A tryptophan, set in a strand among valines and isoleucines, marked the binding site on the target, a plasmid stabilization system protein from Cyanophyceae. The site also took in charged helical residues and a loop near the C-terminus.

Target sequence: MKFIVIHTEARKELDAAIAYYEAQKVGLGLDLLSEVETVILKIQQNPNLGTPHKIAGIRRYTIQRFPYIIFYTELEAVIWVIAIAHSKRKPNYWKQRNLETE

The binder was a 121-residue nanobody, numbered sequentially rather than by an antibody scheme.

Starting sequence: DVQLVESGGGLVQAGGSLRLSCAASGFTFSDYYMYWGRQAPGKGREWVSDISLSGSKTYYASSVKGRFTISRDNAKNTLYLQMNNLKPEDTALYYCVKLSIVGESRPSEVWGQGTQVTVSS

The two are predicted to dock like this:
């Protein structure tokens, strides 16, 4: 079972999303966190869980209760979560994630 | 080509300290997030810590938070891991790691050869 690595920018996306939903309703941000954590554990157990994305080696999984998509890739030693993206963001905005974004 | 060379490992008693270094070459070091991973005897590889491009943001596995400090010197193309209050369970081969995605290219990982840390009780 490969170790999960979450890109720093993906962590920032998740933290911002949690804060947004928690401000809408107490506990809602925690529900998002719980769903994301559950999905990440499922991906760790079965890296083929998500559907293939057009970029080779990348898969995507759509969160059922929230408008978020987890983009990840299975590498030789790790599973790398590259983005936790709002479904309305520009497609593939994260494809330059060897660099920090503002 | 990309090279990552770790050093600074060794034998130390529990409670001791070590500082690991990773010399990077073959890429623009300051453009990439950098990671420390480790592999204990008979176990899989695990993530230890990561650091942002400027070094301003750092993250740690819960097992090492408060004891380990990741840093980088972009002028020297060097990644560091300061390890304090070492425990026998920190015994592992420690790796410098580069993970990246660029454009439409398949995501990549590069690991160094590792530096051995052995913590005796």
């Amino acid at each position: 079972m490969k170790f999960i690595v979450i890109h720093t920018e993906a962590r920032k996306e998740l933290d911002a999303a949690i804060a947004y939903y928690e401000a809408q309703k107490v506990g809602l941000g925690l529900d998002l966190l719980s769903e994301v954590e559950t999905v990440i554990l499922k991906i760790q157990q079965n890296p083929n869980l998500g559907t293939p994305h057009k970029i080779a080696g990348i898969r995507r999984y759509t969160i059922q209760r929230f408008p978020y998509i987890i983009f990840y890739t299975e590498l030789e030693a790790v599973i790398w979560v590259i983005a936790i993206a709002h479904s309305k963001r520009k497609p593939n905005y994260w494809k330059q994630r060897n660099l920090e974004t503002e | 080509d990309v090279q990552l060379v770790e050093s600074g490992g060794g034998l130390v008693q529990a409670g001791g300290s070590l500082r690991l270094s990773c010399a990077a070459s073959g890429f623009t070091f300051s453009d990439y997030y950098m990671y420390w991973g480790r592999q204990a005897p008979g176990k899989g590889r695990e993530w230890v810590s990561d650091i942002s491009l400027s070094g301003s943001k750092t993250y740690y596995a819960s097992s090492v938070k408060g004891r380990f400090t990741i840093s980088r010197d972009n002028a020297k193309n060097t990644l560091y891991l300061q390890m304090n209050n070492l425990k026998p369970e920190d015994t592992a081969l420690y790796y410098c790691v580069k993970l990246s995605i660029v454009g439409e290219s398949r995501p990549s990982e590069v690991w160094g050869q590792g530096t051995q840390v052995t913590v005796s009780s």

All structures and binding outcomes were predicted by computer, and none was measured. At the start, the binder's CDR3 covered target Trp80, while CDR1 and CDR2 met the helix bearing target Thr8 and Arg11. Each candidate carried changes to the best binder so far, called the parent.

Once p.Asp50Gly + p.Leu53Tyr + p.Pro107Met was in the sequence, predicted affinity was far lower. In the parent, Asp50 had hydrogen-bonded to target Thr8 and paired with target Arg11, Leu53 had touched target Glu100, and Pro107 had rested on target Ile58, Thr73 and Trp80. The candidate could not be placed reliably, so loss of the aspartate's polar bonds was only a possible cause.

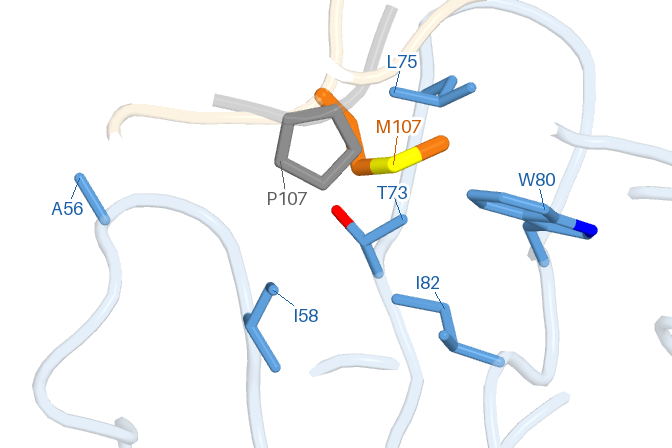
The p.Pro107Met change near target Ile58, Thr73 and Trp80, with the old side chain gray, the new one orange and target residues blue. The close-ups each come from a single predicted structure, whose polar contacts are dashed; the description keeps to bonds found in a majority of the models.

With p.Leu53Ser + p.Ile101Leu + p.Glu104Asp, the nanobody was likely a better binder than the parent. Leu101 kept the isoleucine's contacts with target Trp80, Ile82, Trp94 and Lys95 and added target Ile58, perhaps fitting this largely hydrophobic patch better. Asp104 preserved the salt bridge to target Lys95. The small Ser53 only grazed target Glu100, against which binder Ser52 now settled. All three changes were carried forward.

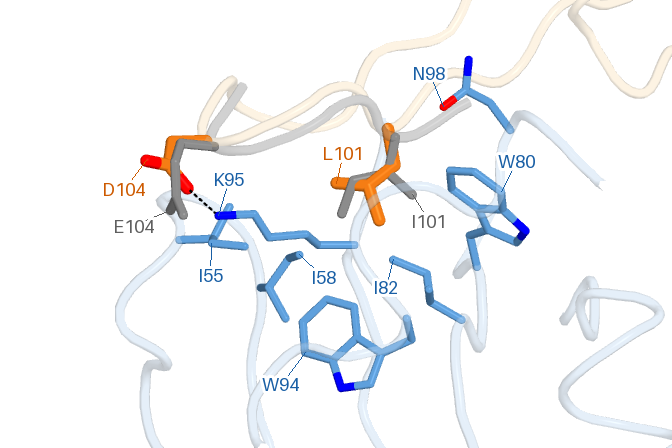
The p.Ile101Leu + p.Glu104Asp changes near target Ile58, Trp80, Trp94 and Lys95.

The substitution set p.Tyr32Phe + p.Ser100Thr roughly matched the parent in the predictions. Phe32 retained contact with target Asn98 and added target Leu99, while Thr100, like serine, only brushed target Trp80 and Asn98. Binder Ser52 lost its hydrogen bond and packing with target Glu100, possibly offsetting the gain. The parent was retained.

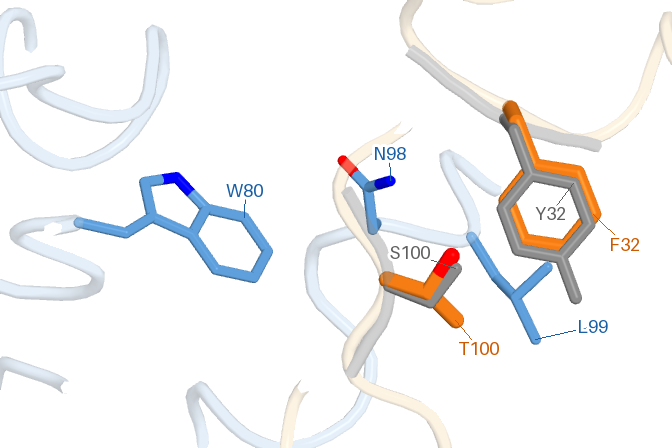
The p.Tyr32Phe + p.Ser100Thr changes near target Trp80, Asn98 and Leu99.

For p.Tyr32Asn + p.Tyr33Leu + p.Asp104Tyr against the parent, the computed outcome was strongly negative. The changes removed the Tyr32 ring from target Asn98, the Tyr33 ring from target His7, Thr8 and Glu100, and the charge paired with target Lys95. No dependable complex emerged, but losing adjacent aromatic rings may have left CDR1 with too little contact surface.

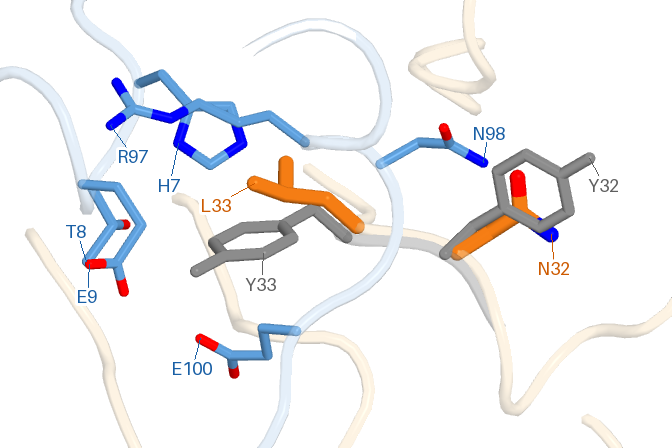
The p.Tyr32Asn + p.Tyr33Leu changes, overlaid on the parent's pose, near target His7, Thr8 and Asn98.

The p.Val102Ser + p.Asp104Trp + p.Glu109Phe candidate was assessed next, and its predicted binding was much weaker than the parent's. Val102 had made only glancing contact, but Asp104 had paired with target Lys95, and Glu109 had hydrogen-bonded to the backbone of target Glu76 and Ala77. Aromatic replacements might have suited these polar partners poorly, although the binding geometry was too uncertain to tell.

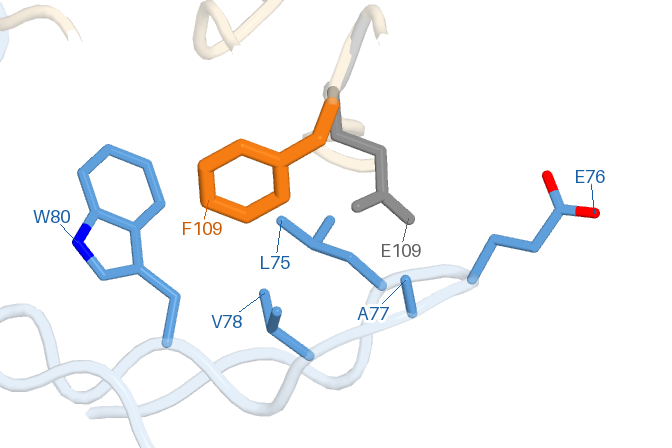
The p.Glu109Phe change, overlaid on the parent's pose, near target Leu75, Glu76 and Ala77.

Once p.Gly103Ala + p.Glu109Ser was introduced, expected affinity was essentially unchanged. Ala103, like glycine, hardly met the target. Ser109 kept contact with target Leu75 and gave up the backbone hydrogen bonds, but also removed a negative charge beside target Glu76, which may have compensated. Binder Asp104 lost its salt bridge to target Lys95. Neither change was kept.

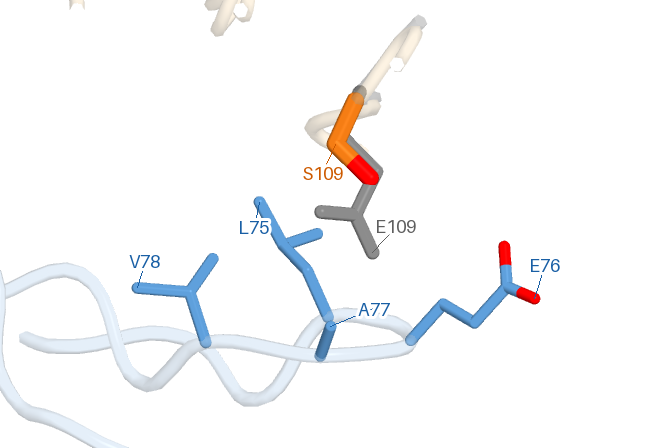
The p.Glu109Ser change beside target Leu75, Glu76 and Ala77.

With p.Ser100Leu + p.Ser108Val + p.Glu109Arg, the nanobody was likely a far poorer binder than the parent. Ser100 had skimmed target Trp80 and Asn98, and Ser108 had skimmed target Leu75. Arginine could not accept the hydrogen bonds that Glu109 had received from the target backbone, and the larger side chains may have crowded CDR3. No trustworthy structure was available to check either idea.

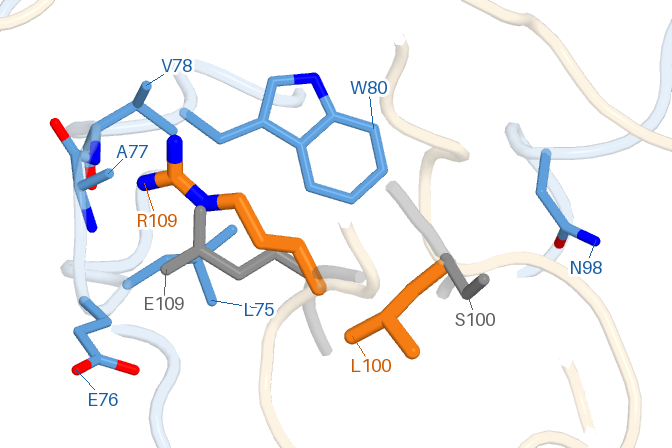
The p.Ser100Leu + p.Glu109Arg changes, overlaid on the parent's pose, near target Glu76, Trp80 and Asn98.

The substitution set p.Tyr32Leu + p.Lys57Leu was predicted to outperform the parent. Lys57 had formed a salt bridge with target Glu9 but sat near the like charge of target Lys12. Leu57 lay against target Thr8 and Lys12, plausibly exchanging repulsion for nonpolar contact. Leu32 kept target Asn98 and added target Glu100, while the backbone of binder Tyr33 gained a hydrogen bond to target Asn98. This candidate became the parent.

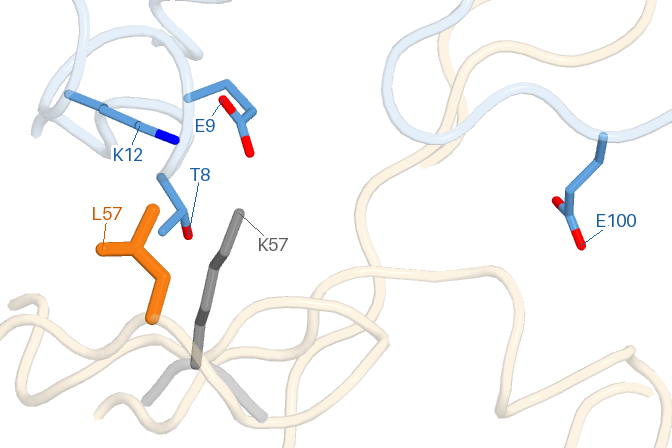
The p.Lys57Leu change beside target Thr8, Glu9 and Lys12.

For p.Ser100His + p.Gly103Phe + p.Glu109Ile, the computed effect on binding was negative. His100 still hydrogen-bonded to target Glu100 but no longer leaned on target Asn98. Phe103 lacked the glycine's backbone bond to target Glu100, and Ile109 touched target Val78 but made no hydrogen bonds to target Glu76 and Ala77. The added nonpolar contact apparently did not repay these losses.

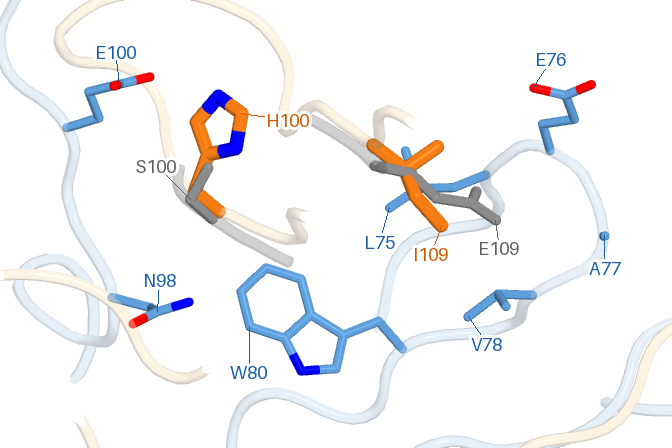
The p.Ser100His + p.Glu109Ile changes near target Glu76, Val78, Asn98 and Glu100.

The p.Ser100Arg + p.Pro107Gln candidate was modelled as binding more weakly than the parent. Arg100 formed a salt bridge with target Glu100 but left target Asn98, and Gln107 lost the proline's contacts with target Thr73 and Leu75. Binder Leu101 also lost its packing on target Trp80 and its backbone bond to target Glu100, suggesting that the seating of CDR3 mattered more than an extra charge pair.

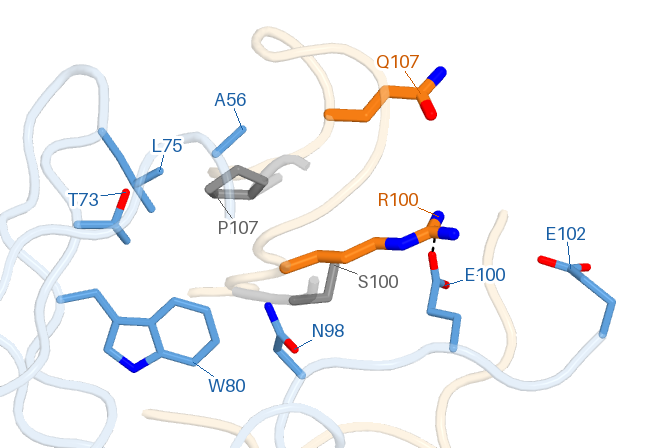
The p.Ser100Arg + p.Pro107Gln changes near target Thr73, Leu75 and Glu100.

Once p.Leu32Tyr + p.Tyr33Glu + p.Leu101Gly was in place, predicted affinity was lower. Tyr32 added hydrogen bonds to the backbone of target Leu99 and Glu100, and Glu33 bonded to target Thr8 instead of Glu9. Gly101, however, had no side chain to cover target Trp80, Ile82, Lys95 and Leu99. That loss may have outweighed the new polar contacts.

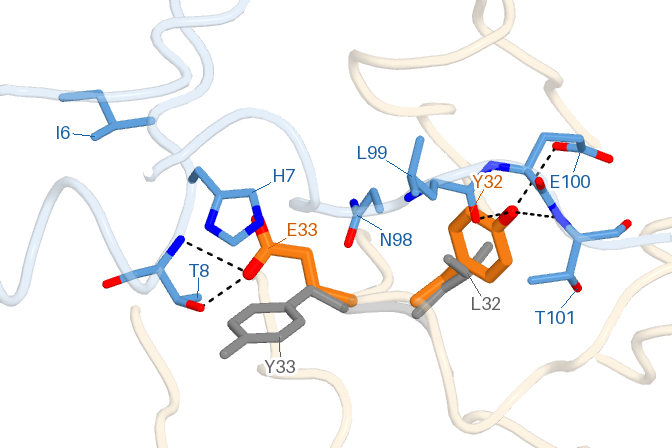
The p.Leu32Tyr + p.Tyr33Glu changes near target Thr8, Asn98, Leu99 and Glu100.

With p.Tyr33Phe + p.Tyr59Phe, the nanobody was likely a poorer binder than the parent. Tyr33 had hydrogen-bonded to target Glu9 while lying against target His7, Thr8 and Asn98, whereas Phe33 met only target Val5. Phe59 stayed on target Arg11 but lost the tyrosine's bonds to target Asp15 and the backbone of target Lys12. Because only hydroxyl groups were removed, at least one of them appeared to matter.

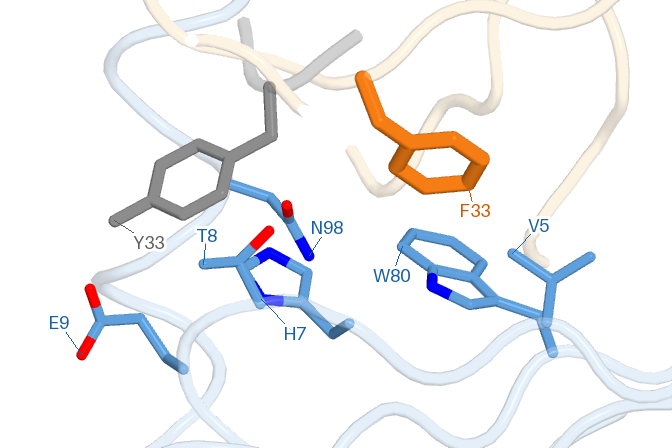
The p.Tyr33Phe change among target Val5, His7, Thr8 and Glu9.

The substitution set p.Tyr33Asn + p.Asp50Val + p.Lys98Gly fell far below the parent in predicted binding. It removed the Tyr33 ring from target His7 and Thr8, along with the charges that had linked Asp50 to target Arg11 and Lys98 to target Glu100. With no credible placement of the candidate, these losses could not be weighed separately.

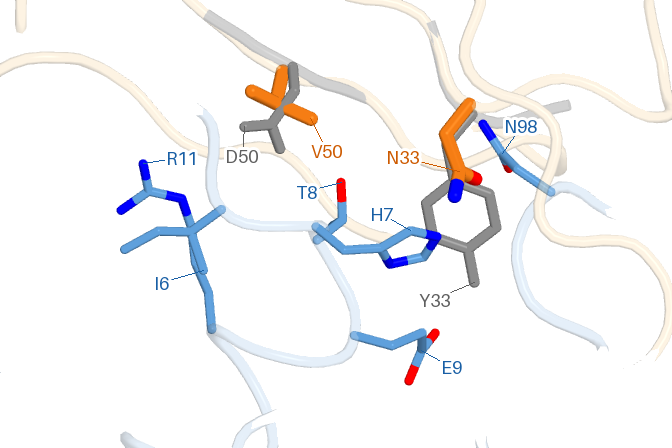
The p.Tyr33Asn + p.Asp50Val changes, overlaid on the parent's pose, near target Thr8, Glu9 and Arg11.

For p.Phe27Glu + p.Ser100Lys + p.Pro107Ala against the parent, the computed outcome was sharply negative. Lys100 paired with target Glu100 but left target Asn98, and Glu27 brought a like charge close to that same glutamate. Ala107 kept target Thr73 and exchanged target Leu75 for Trp80. Binder Leu32 lost its contacts and Tyr33 its bond to target Glu9, so replacing the usually buried Phe27 may have disturbed CDR1.

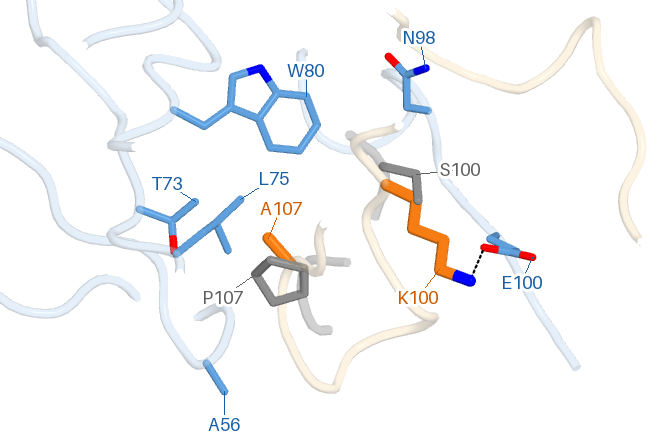
The p.Ser100Lys + p.Pro107Ala changes near target Thr73, Trp80 and Glu100.

When p.Leu32Ile + p.Tyr33Leu + p.Val102Gln was assessed, its expected binding was weaker than the parent's. Ile32 kept target Asn98, Leu33 traded the tyrosine's contacts for target Val5 alone, and Gln102 lost the valine's contact with target Glu102. The nanobody shifted, and its Asp50 no longer bonded to target Thr8, consistent with Tyr33 helping to set the orientation.

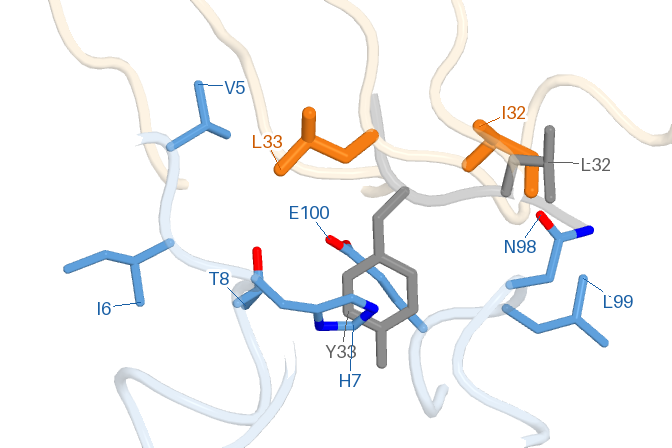
The p.Leu32Ile + p.Tyr33Leu changes near target Val5, Asn98 and Leu99.

Once p.Asp104Trp + p.Arg106Asn was in the sequence, predicted affinity stayed about the same. Trp104 replaced the salt bridge with packing against target Lys95, Gln96 and Leu99, apparently an even exchange. Neither arginine nor asparagine at position 106 touched the target consistently. The parent was kept, but the result suggested that Trp104 alone had not caused the earlier decline in which it featured.

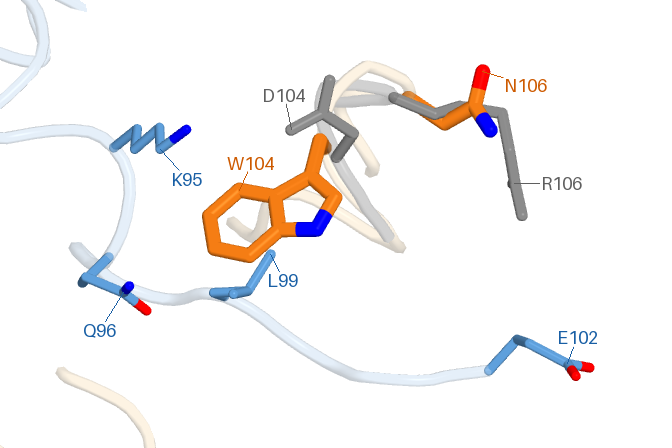
The p.Asp104Trp + p.Arg106Asn changes with target Lys95, Gln96 and Leu99.

With p.Asp31Asn + p.Leu57Tyr + p.Ser100Thr, the nanobody was likely a better binder than the parent. Asn31 remained peripheral, Tyr57 kept the contacts with target Thr8 and Lys12, and Thr100 kept those with target Asn98 and Glu100. Binder Val102 gained target Glu100 as Leu32 lost it, and Pro107 gained target Ile58. These small differences did not clearly explain the improvement. All three changes were carried forward.

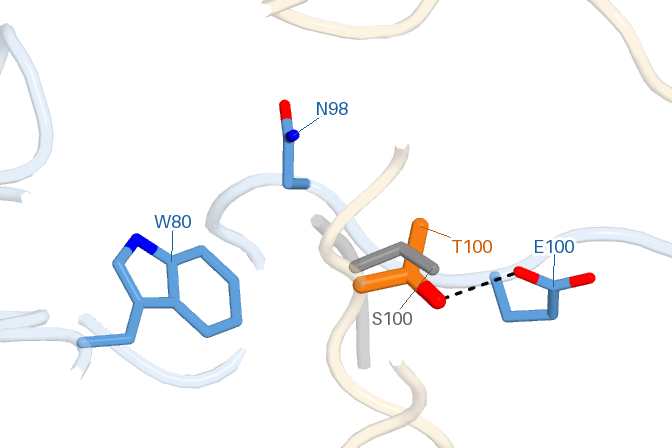
The p.Ser100Thr change beside target Trp80, Asn98 and Glu100.

The substitution set p.Asp50Leu + p.Tyr59Trp was predicted to underperform the parent by a wide margin. Both original residues had engaged target Thr8 and Arg11, Asp50 through polar bonds and Tyr59 through packing. Leucine could supply neither the hydrogen bond nor the salt bridge, and tryptophan may have been too bulky, although no reliable arrangement was obtained.

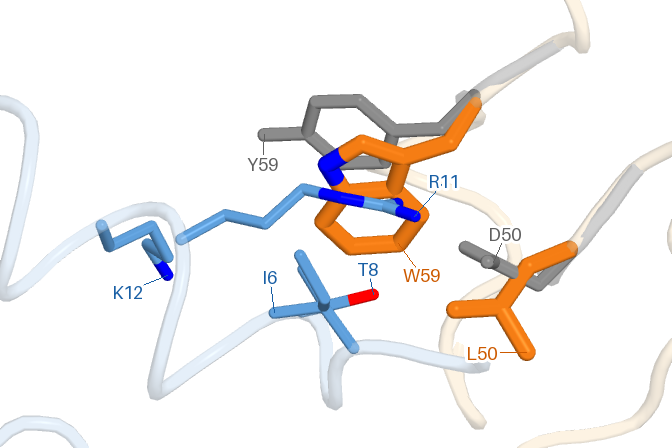
The p.Asp50Leu + p.Tyr59Trp changes, overlaid on the parent's pose, near target Thr8 and Arg11.

For p.Asp50Leu + p.Val102Leu + p.Arg106Leu, the computed effect on binding was strongly negative. Val102 had rested on target Glu100, and Arg106 on target Ala56 and Gly57, while the new contacts could not be established. Every candidate lacking Asp50 had fared this way, which implicated its bonds to target Thr8 and Arg11, though it was never changed alone.

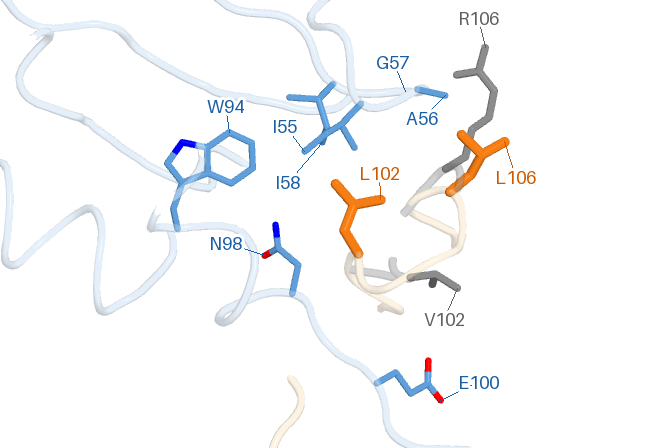
The p.Val102Leu + p.Arg106Leu changes near target Ala56, Gly57 and Glu100.

The best design overall carried p.Asp31Asn + p.Tyr32Leu + p.Leu53Ser + p.Lys57Tyr + p.Ser100Thr + p.Ile101Leu + p.Glu104Asp. It was predicted to bind far better than the starting nanobody, and its interface was modelled with confidence.

Final sequence: DVQLVESGGGLVQAGGSLRLSCAASGFTFSNLYMYWGRQAPGKGREWVSDISSSGSYTYYASSVKGRFTISRDNAKNTLYLQMNNLKPEDTALYYCVKLTLVGDSRPSEVWGQGTQVTVSS

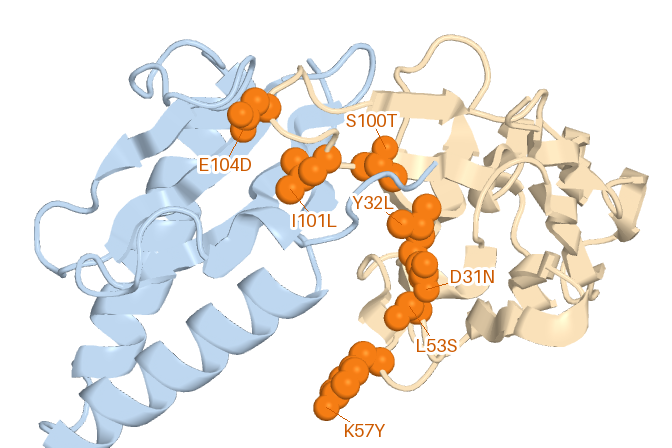
The whole final complex, with the target pale blue, the binder pale orange and side chains that differ from the start as orange spheres.

Because changes always came in groups, the preferences at single positions remained inferences. Against the target helix, the predictions favored an aspartate at binder position 50 for target Thr8 and Arg11, tyrosines at 33 and 59, and an uncharged leucine or tyrosine at 57 beside target Lys12. Over the hydrophobic patch around target Trp80, they favored binder Leu99, Leu101 and Pro107. Along target Asn98 and Glu100, they favored a small hydroxyl side chain at binder position 100, supported by the Lys98 salt bridge and backbone hydrogen bonds from CDR3.

Binder position 104 was more permissive, and 109 tolerated serine in place of glutamate, although candidates with phenylalanine, isoleucine or arginine there fared worse. The predictions disfavored sets that replaced binder Asp50, Tyr33 or Pro107, stripped the side chain from 101, or put a large residue at 100, even one that gained a salt bridge.